Engineer: The target is the antirestriction protein ArdR from Pseudomonadota, with this sequence: MTQLIEALRATATRWRAGNQEHPGGVVLVWEGEVYGWKNELRDPESERPGTYAVDKAGVVFKAEGGDNYNGAKAWVAVDPDGR

The starting minibinder is: QQQQHLSIQEIVNFATQQLQQMEQENPELFAEDEDEVDLLAALTPKLLRAALFERARKIAKKIREKYPGSKKLKKRVKRILKKLAQ

In silico complex, binder last:
């Protein structure tokens, strides 16, 4: 868990460094690679379950529930103490 | 037919082609939104499938908002999503 979170944060930071015209929001990551960005954490149904979103503060969210046709049901914070 | 599986490359090629055709026919559904970026230039098929899924879901929502009576547009985007879900 900690290594995954660290890798996601590093990946998001690298993307943000090259895409400063899109500040804040969340960086969308699938299987370790960035595929998008949104101005805020929203619309879990637009993402496949298992997608990660990383905000500017480094908080990691996982798209949970749903299915590959309907998209995810919710963004759930990934927290070592609560997961 | 039900047993045949498309490769991930075939799936993403299909979705890309269909979305490009839809954009040519109904460009207003694809209006650029500064509040989002997707990376359809991504090089791997699995990453591209994730990005194409997001785009298709966005287009499906816009079809329901702008063209709620269009069975043609709704069926076309559902077909794309069905392929991407495989």
């Amino acid at each position: 868990m900690t290594q995954l979170i660290e890798a996601l944060r590093a990946t998001a930071t690298r993307w943000r460094a090259g895409n400063q015209e899109h500040p804040g929001g969340v960086v969308l990551v699938w299987e370790g690679e960035v595929y998008g960005w949104k101005n805020e954490l929203r619309d879990p149904e637009s993402e496949r379950p298992g997608t990660y979103a990383v905000d500017k503060a480094g908080v990691v969210f996982k798209a949970e529930g749903g299915d590959n046709y309907n998209g995810a049901k919710a963004w759930v914070a990934v927290d070592p103490d609560g997961r | 037919q039900q047993q045949q599986h498309l490769s991930i490359q075939e799936i993403v090629n299909f979705a890309t082609q269909q979305l490009q055709q839809m954009e040519q026919e109904n460009p207003e559904l694809f209006a650029e939104d500064e509040d989002e970026v997707d990376l359809l230039a991504a090089l791997t098929p699995k990453l591209l499938r994730a990005a194409l899924f997001e785009r298709a879901r966005k287009i499906a929502k816009k079809i329901r908002e702008k063209y709620p009576g269009s069975k043609k547009l709704k069926k076309r985007v559902k077909r794309i999503l069905k392929k991407l879900a495989q």

Analyst: All structures and binding outcomes here are computed predictions, so experiments might show something different.

Engineer: The first trial is p.Ala50Val in the binder. Briefly, its effect on binding?

Analyst: A predicted improvement, so this becomes the template, the design that further mutations build on. Position 50, in helix 2, rests against target Trp30 and Tyr35 with either residue, and binder Leu47 now reaches Trp30 too. Valine probably fills the space beside these rings more fully.

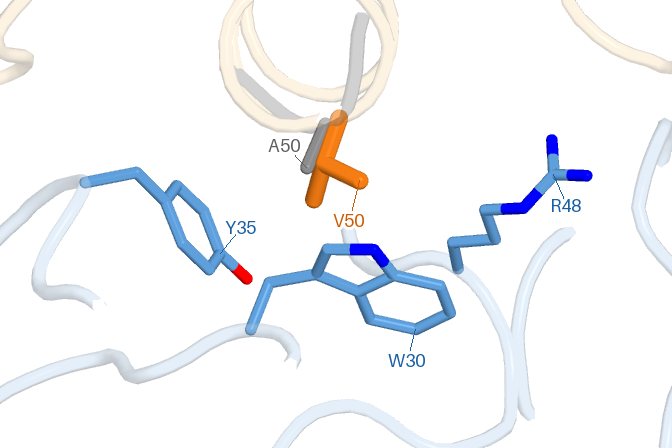
Binder p.Ala50Val, with the old side chain gray, the new one orange, and target Trp30, Tyr35 and Arg48 blue. In every panel, a dashed line is a polar contact in that particular model; the text counts only contacts that most of the models share.

Engineer: Tell me what p.Val50Leu does to affinity.

Analyst: Predicted affinity is about unchanged, and valine stays. Leucine keeps both aromatic partners and reaches target Arg48, but binder Leu39 loses its backbone hydrogen bond to target Tyr35. Gains and losses seem to cancel.

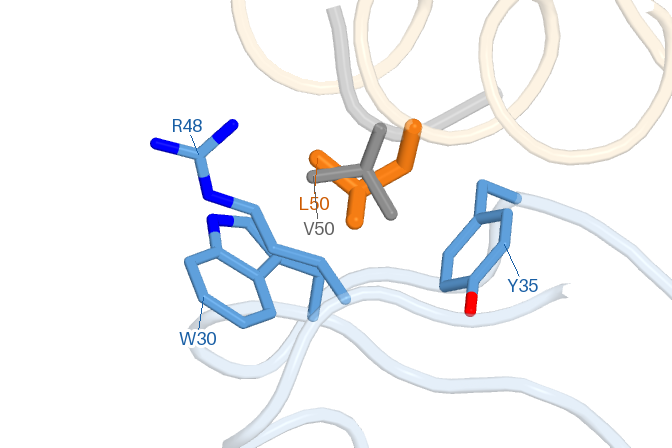
Binder p.Val50Leu beside target Trp30, Tyr35 and Arg48.

Engineer: In your view, is p.Asp35Glu with p.Phe53Glu a gain or a loss?

Analyst: A predicted loss. Binder Phe53, in helix 2, nestles among target Ser46, Glu47, Arg48, Asn68, Tyr69 and Gly71; glutamate offers only a salt bridge to Arg48. Binder loop residue 35 keeps its backbone pairing with target Asn39 but sheds other hydrogen bonds. Losing the ring is the likelier cause, though this trial cannot separate the two.

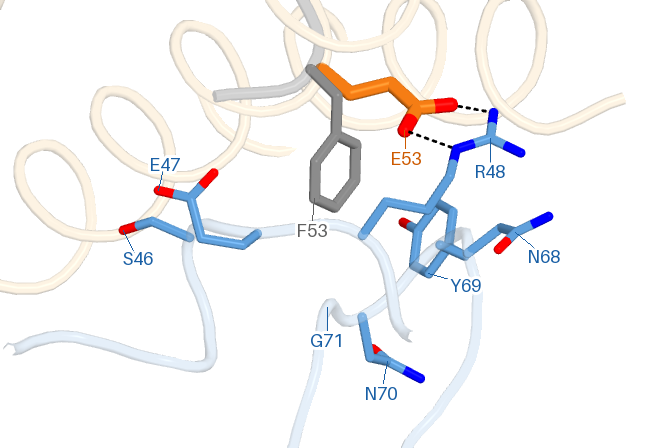
Binder p.Phe53Glu among target Glu47, Arg48, Asn68 and Tyr69.

Engineer: Should p.Glu54Asp with p.Ala85Glu count as a downgrade from the template?

Analyst: Yes, a large predicted downgrade. In helix 2, residue 54 switches its salt bridge from target Lys38 to Arg48. In helix 3, residue 85 gains a hydrogen bond to target Tyr69 but leaves Asn68. Either acid could be poorly placed.

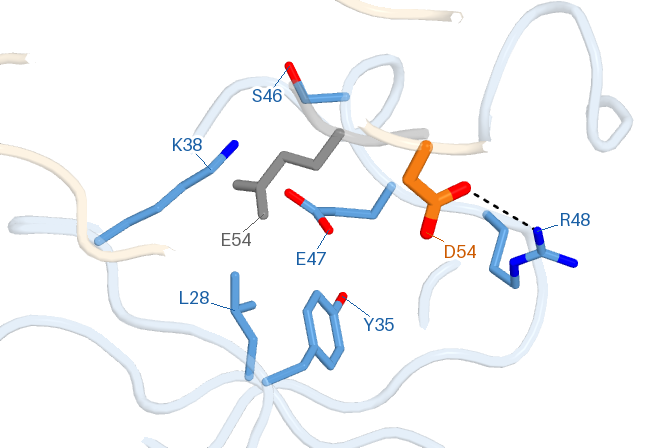
Binder p.Glu54Asp near target Lys38, Glu47 and Arg48.

Engineer: What does p.Val37Trp do to binding?

Analyst: It greatly weakens predicted binding. Valine, in the binder's strand, lies against target His22 and Trp37 and pairs with the latter's backbone. The new tryptophan finds no stable contact, the binder shifts, and its Asp35 lets go of target Asn39. The ring is presumably too bulky here.

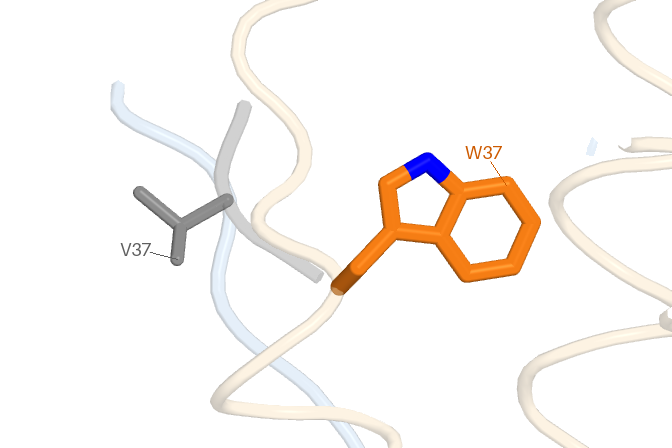
Binder p.Val37Trp, with the old binder laid onto the new pose.

Engineer: Is p.Asp38Leu with p.Glu54Ser harmful or helpful to the complex?

Analyst: Helpful, as modelled, and both join the template. Strand residue 38 goes from grazing target Tyr35 to resting against it. Residue 54 gives up its salt bridge to target Lys38, but replaces a close like-charge approach to target Glu47 with a hydrogen bond. Better packing, less repulsion or both may account for the gain.

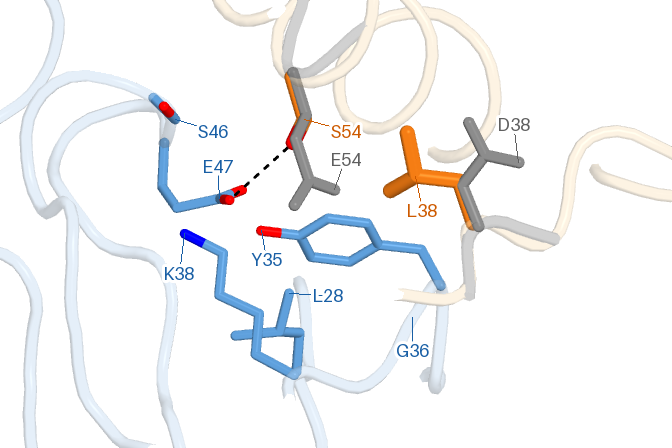
Binder p.Asp38Leu and p.Glu54Ser near target Tyr35, Lys38 and Glu47.

Engineer: Briefly, p.Leu38Tyr and binding?

Analyst: No real effect is predicted, so leucine stays. Tyrosine keeps the contact with target Tyr35 and adds a hydrogen bond to target Glu47, which may only repay the cost of taking its hydroxyl out of water.

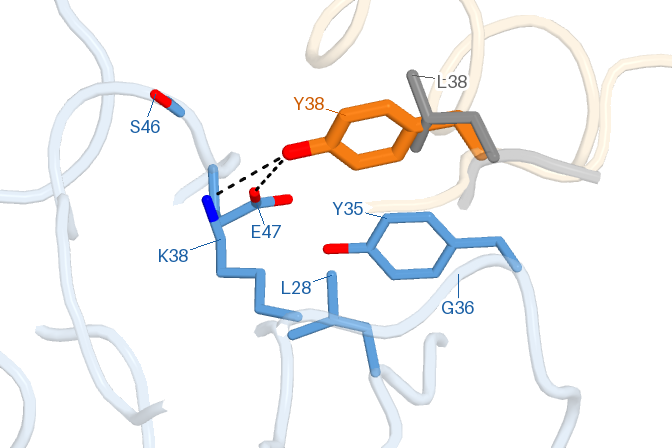
Binder p.Leu38Tyr beside target Tyr35 and Glu47.

Engineer: Tell me what p.Asp35Glu with p.Thr44Ser does to affinity.

Analyst: Computed affinity stays level, and neither is kept. Binder Glu35 trades a hydrogen bond to target Asn39 for a salt bridge to target Arg42, while loop residue 44 has no lasting contact either way. This strengthens the suspicion that p.Phe53Glu caused the earlier loss.

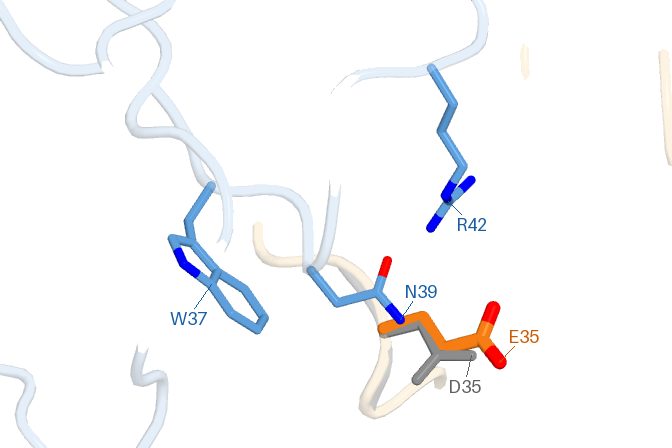
Binder p.Asp35Glu near target Trp37, Asn39 and Arg42.

Engineer: Is p.Arg49Thr a gain or a loss?

Analyst: Seemingly a wash in the predictions, so the template stands. Threonine removes a helix 2 positive charge from beside target Arg48 and hardly reaches that residue. The repulsion was perhaps mild, since long, flexible side chains can turn away.

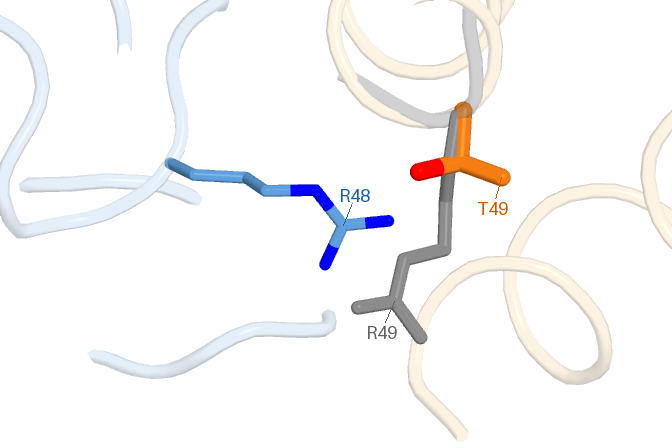
Binder p.Arg49Thr beside target Arg48.

Engineer: Should p.Lys82Arg be considered a downgrade?

Analyst: No, it is modelled as a lateral move and is not kept. In helix 3, arginine leans on target Tyr69, which lysine only brushes, but the closer contact apparently adds little.

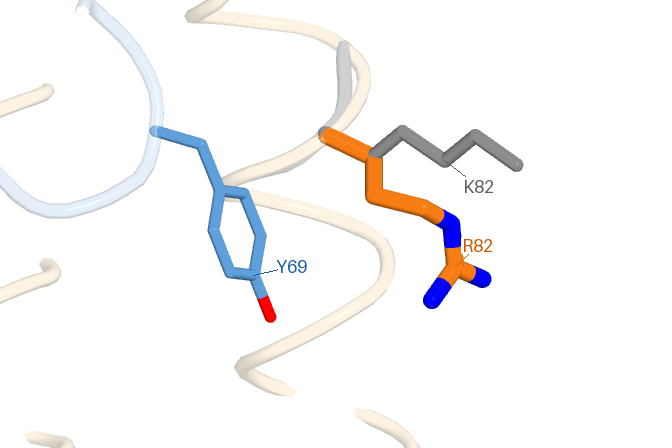
Binder p.Lys82Arg beside target Tyr69.

Engineer: What does p.Asp35Glu with p.Lys46Arg do to binding?

Analyst: Predicted binding holds steady, as does the template. Binder Glu35 again bridges to target Arg42, and Arg46 in binder helix 2 bridges to target Glu31. Salt bridges compete with water, which may explain the lack of benefit.

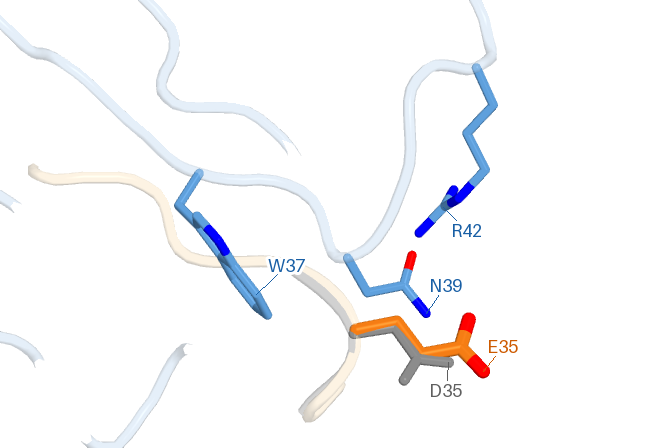
Binder p.Asp35Glu with target Trp37, Asn39 and Arg42.

Engineer: Is p.Val50Leu with p.Ala51Pro harmful or helpful?

Analyst: Very harmful, by the prediction. Both template residues touch target Tyr35, whereas the variant cannot be placed reliably on the target. Leucine alone is tolerated in an earlier template, so suspicion falls on proline, which lacks a backbone amide hydrogen and may disrupt helix 2.

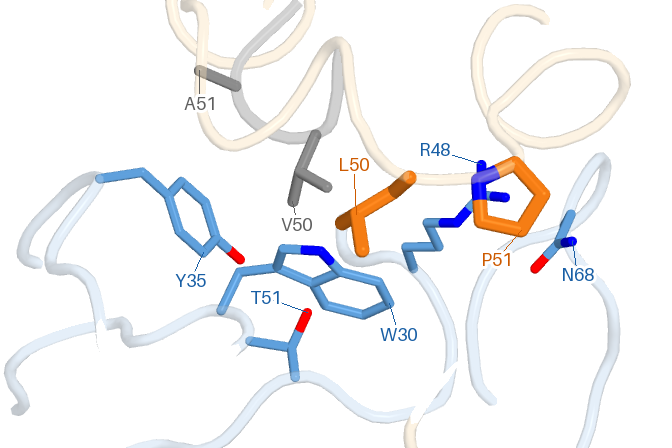
Binder p.Val50Leu and p.Ala51Pro, laid onto the earlier pose, near target Trp30, Tyr35 and Arg48.

Engineer: Briefly, how does p.Ser54Gly with p.Lys82Trp affect binding?

Analyst: Hardly at all, as computed, and neither is kept. Glycine loses the hydrogen bond to target Glu47, while tryptophan settles against target Tyr69. The effects may offset each other, or both may be small.

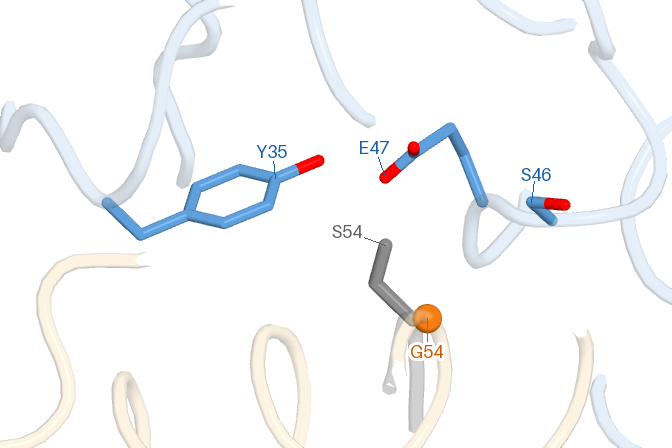
Binder p.Ser54Gly near target Tyr35, Ser46 and Glu47.

Engineer: Tell me what p.Leu38Tyr with p.Leu47Ala does to affinity.

Analyst: It raises predicted affinity, and both enter the template. Binder Tyr38 hydrogen-bonds to target Lys38 and Glu47. In helix 2, Ala47 keeps target Glu33 but gives up Trp30 and Tyr35. Meanwhile binder Leu43 reaches target Tyr35, binder Thr44 gains a backbone hydrogen bond with target Glu33, and binder Glu36 bridges to target Lys38. Since tyrosine alone is neutral, alanine seems to matter, alone or in partnership, perhaps by letting the neighbouring loop settle closer.

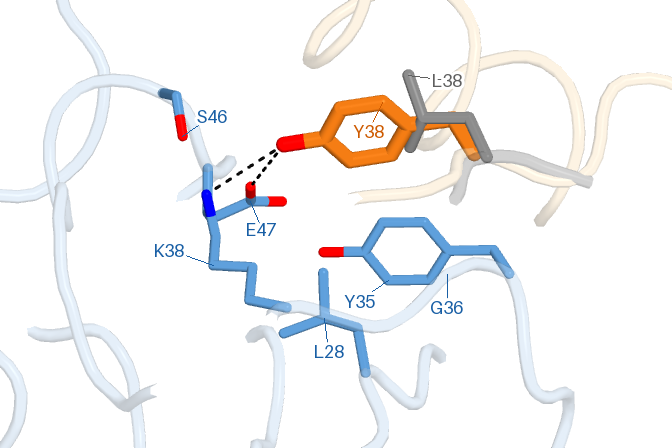
Binder p.Leu38Tyr among target Tyr35, Lys38 and Glu47.

Engineer: Would you call p.Leu39Phe a gain or a loss?

Analyst: Neither, on the prediction, so leucine stays. This loop residue keeps its backbone pairing with target Tyr35 while exchanging target Val34 for Trp15 and Gly36. Either hydrophobic side chain seems to serve.

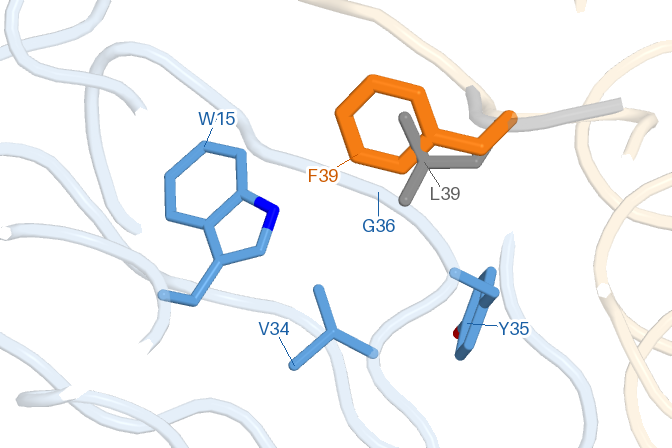
Binder p.Leu39Phe near target Trp15, Val34, Tyr35 and Gly36.

Engineer: Is p.Ala85Ser a downgrade from the template?

Analyst: No, a predicted sideways step, and alanine stays. Both residues sit against target Asn68 and Tyr69, and the hydroxyl adds no new contact.

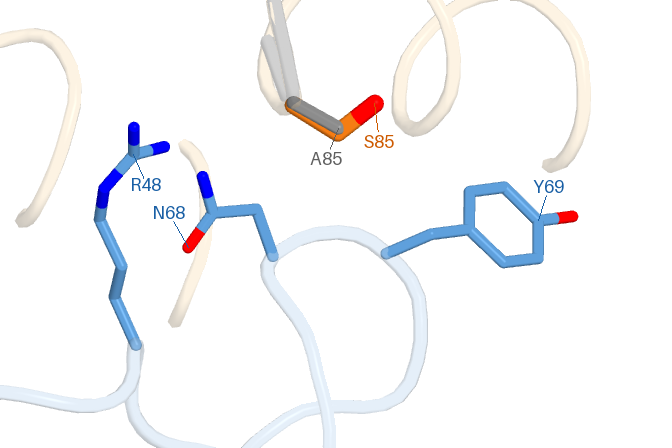
Binder p.Ala85Ser beside target Asn68 and Tyr69.

Engineer: What does p.Ala47Trp do to binding?

Analyst: It weakens predicted binding. Tryptophan touches target Trp30 and Glu33 and hydrogen-bonds to the backbone of target Trp30 and Glu31. However, binder Glu36 and Tyr38 lose their polar links to target Lys38, and binder Thr44 loses its backbone bond with target Glu33. Bulk here seems to undo the fit that alanine allows.

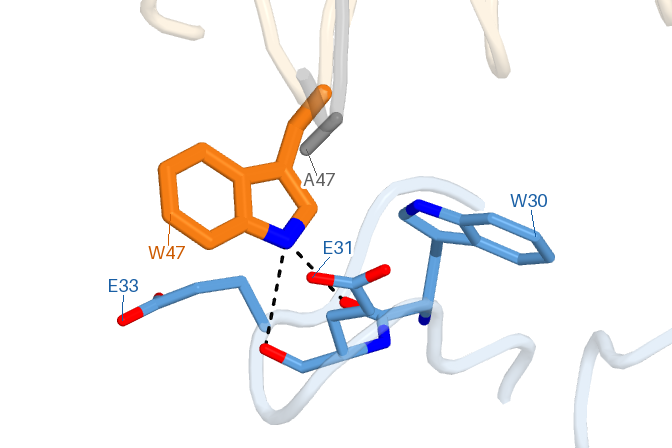
Binder p.Ala47Trp near target Trp30, Glu31 and Glu33.

Engineer: Is p.Glu36Asp with p.Ser54Asp harmful or helpful?

Analyst: Severely harmful, as modelled, with no trustworthy placement for the variant. In the template, strand residue Glu36 bridges to target Lys38 and Arg42, and binder Ser54 hydrogen-bonds to target Ser46 and Glu47. Aspartate might fall short at 36 or be repelled at 54, but there are no new contacts to judge by.

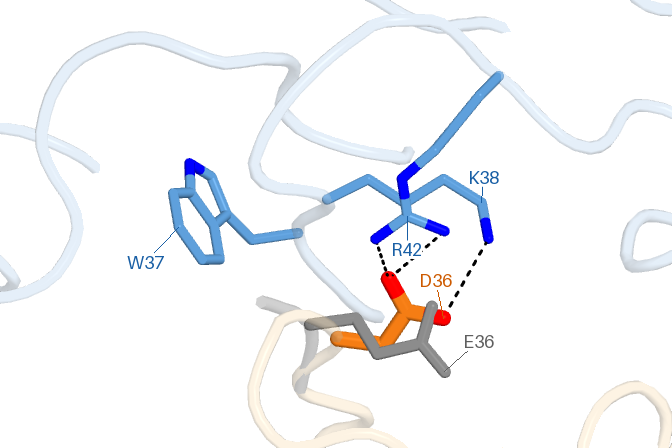
Binder p.Glu36Asp near target Trp37, Lys38 and Arg42.

Engineer: Which design is best overall?

Analyst: The template carrying p.Asp38Tyr, p.Leu47Ala, p.Ala50Val and p.Glu54Ser. It is predicted to bind far better than the start, with a confidently modelled interface. Its sequence is: QQQQHLSIQEIVNFATQQLQQMEQENPELFAEDEDEVYLLAALTPKALRVALFSRARKIAKKIREKYPGSKKLKKRVKRILKKLAQ

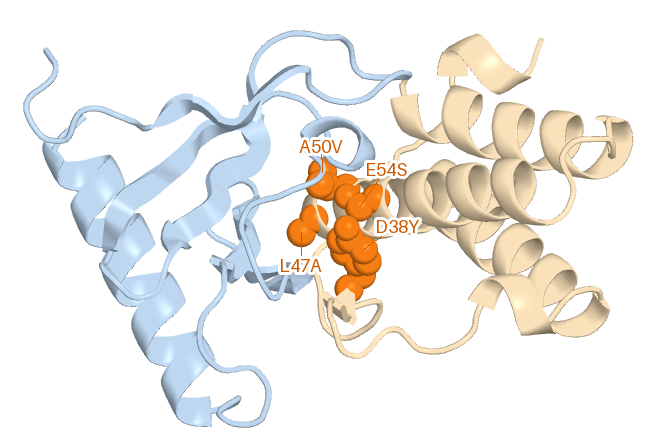
The final complex, target pale blue and binder pale orange, with side chains that differ from the start as orange spheres.

Engineer: What does this target want from a binder?

Analyst: The predictions favor a strand and flanking loops whose backbone at binder positions 35, 37 and 39 pairs with target Asn39, Trp37 and Tyr35. Along that stretch they favor a compact valine at 37, leucine or tyrosine at 38, and a hydrophobic residue at 39. Glutamate at 36 reaches target Lys38 and Arg42 and looks worth keeping.

In helix 2, they favor valine or leucine at 50 against target Trp30 and Tyr35, phenylalanine at 53 between the target loops bearing Arg48 and Tyr69, a small residue at 47, and a small, uncharged one at 54 beside target Glu47. The preferences at 36, 53 and 54 rest on paired mutations and are less certain.

They disfavor tryptophan at 37 or 47 and, probably, proline at 51 and acids at 53 or 54. Extra salt bridges from 35 or 46, and extra contact between helix 3 and target Tyr69, bring no clear predicted gain.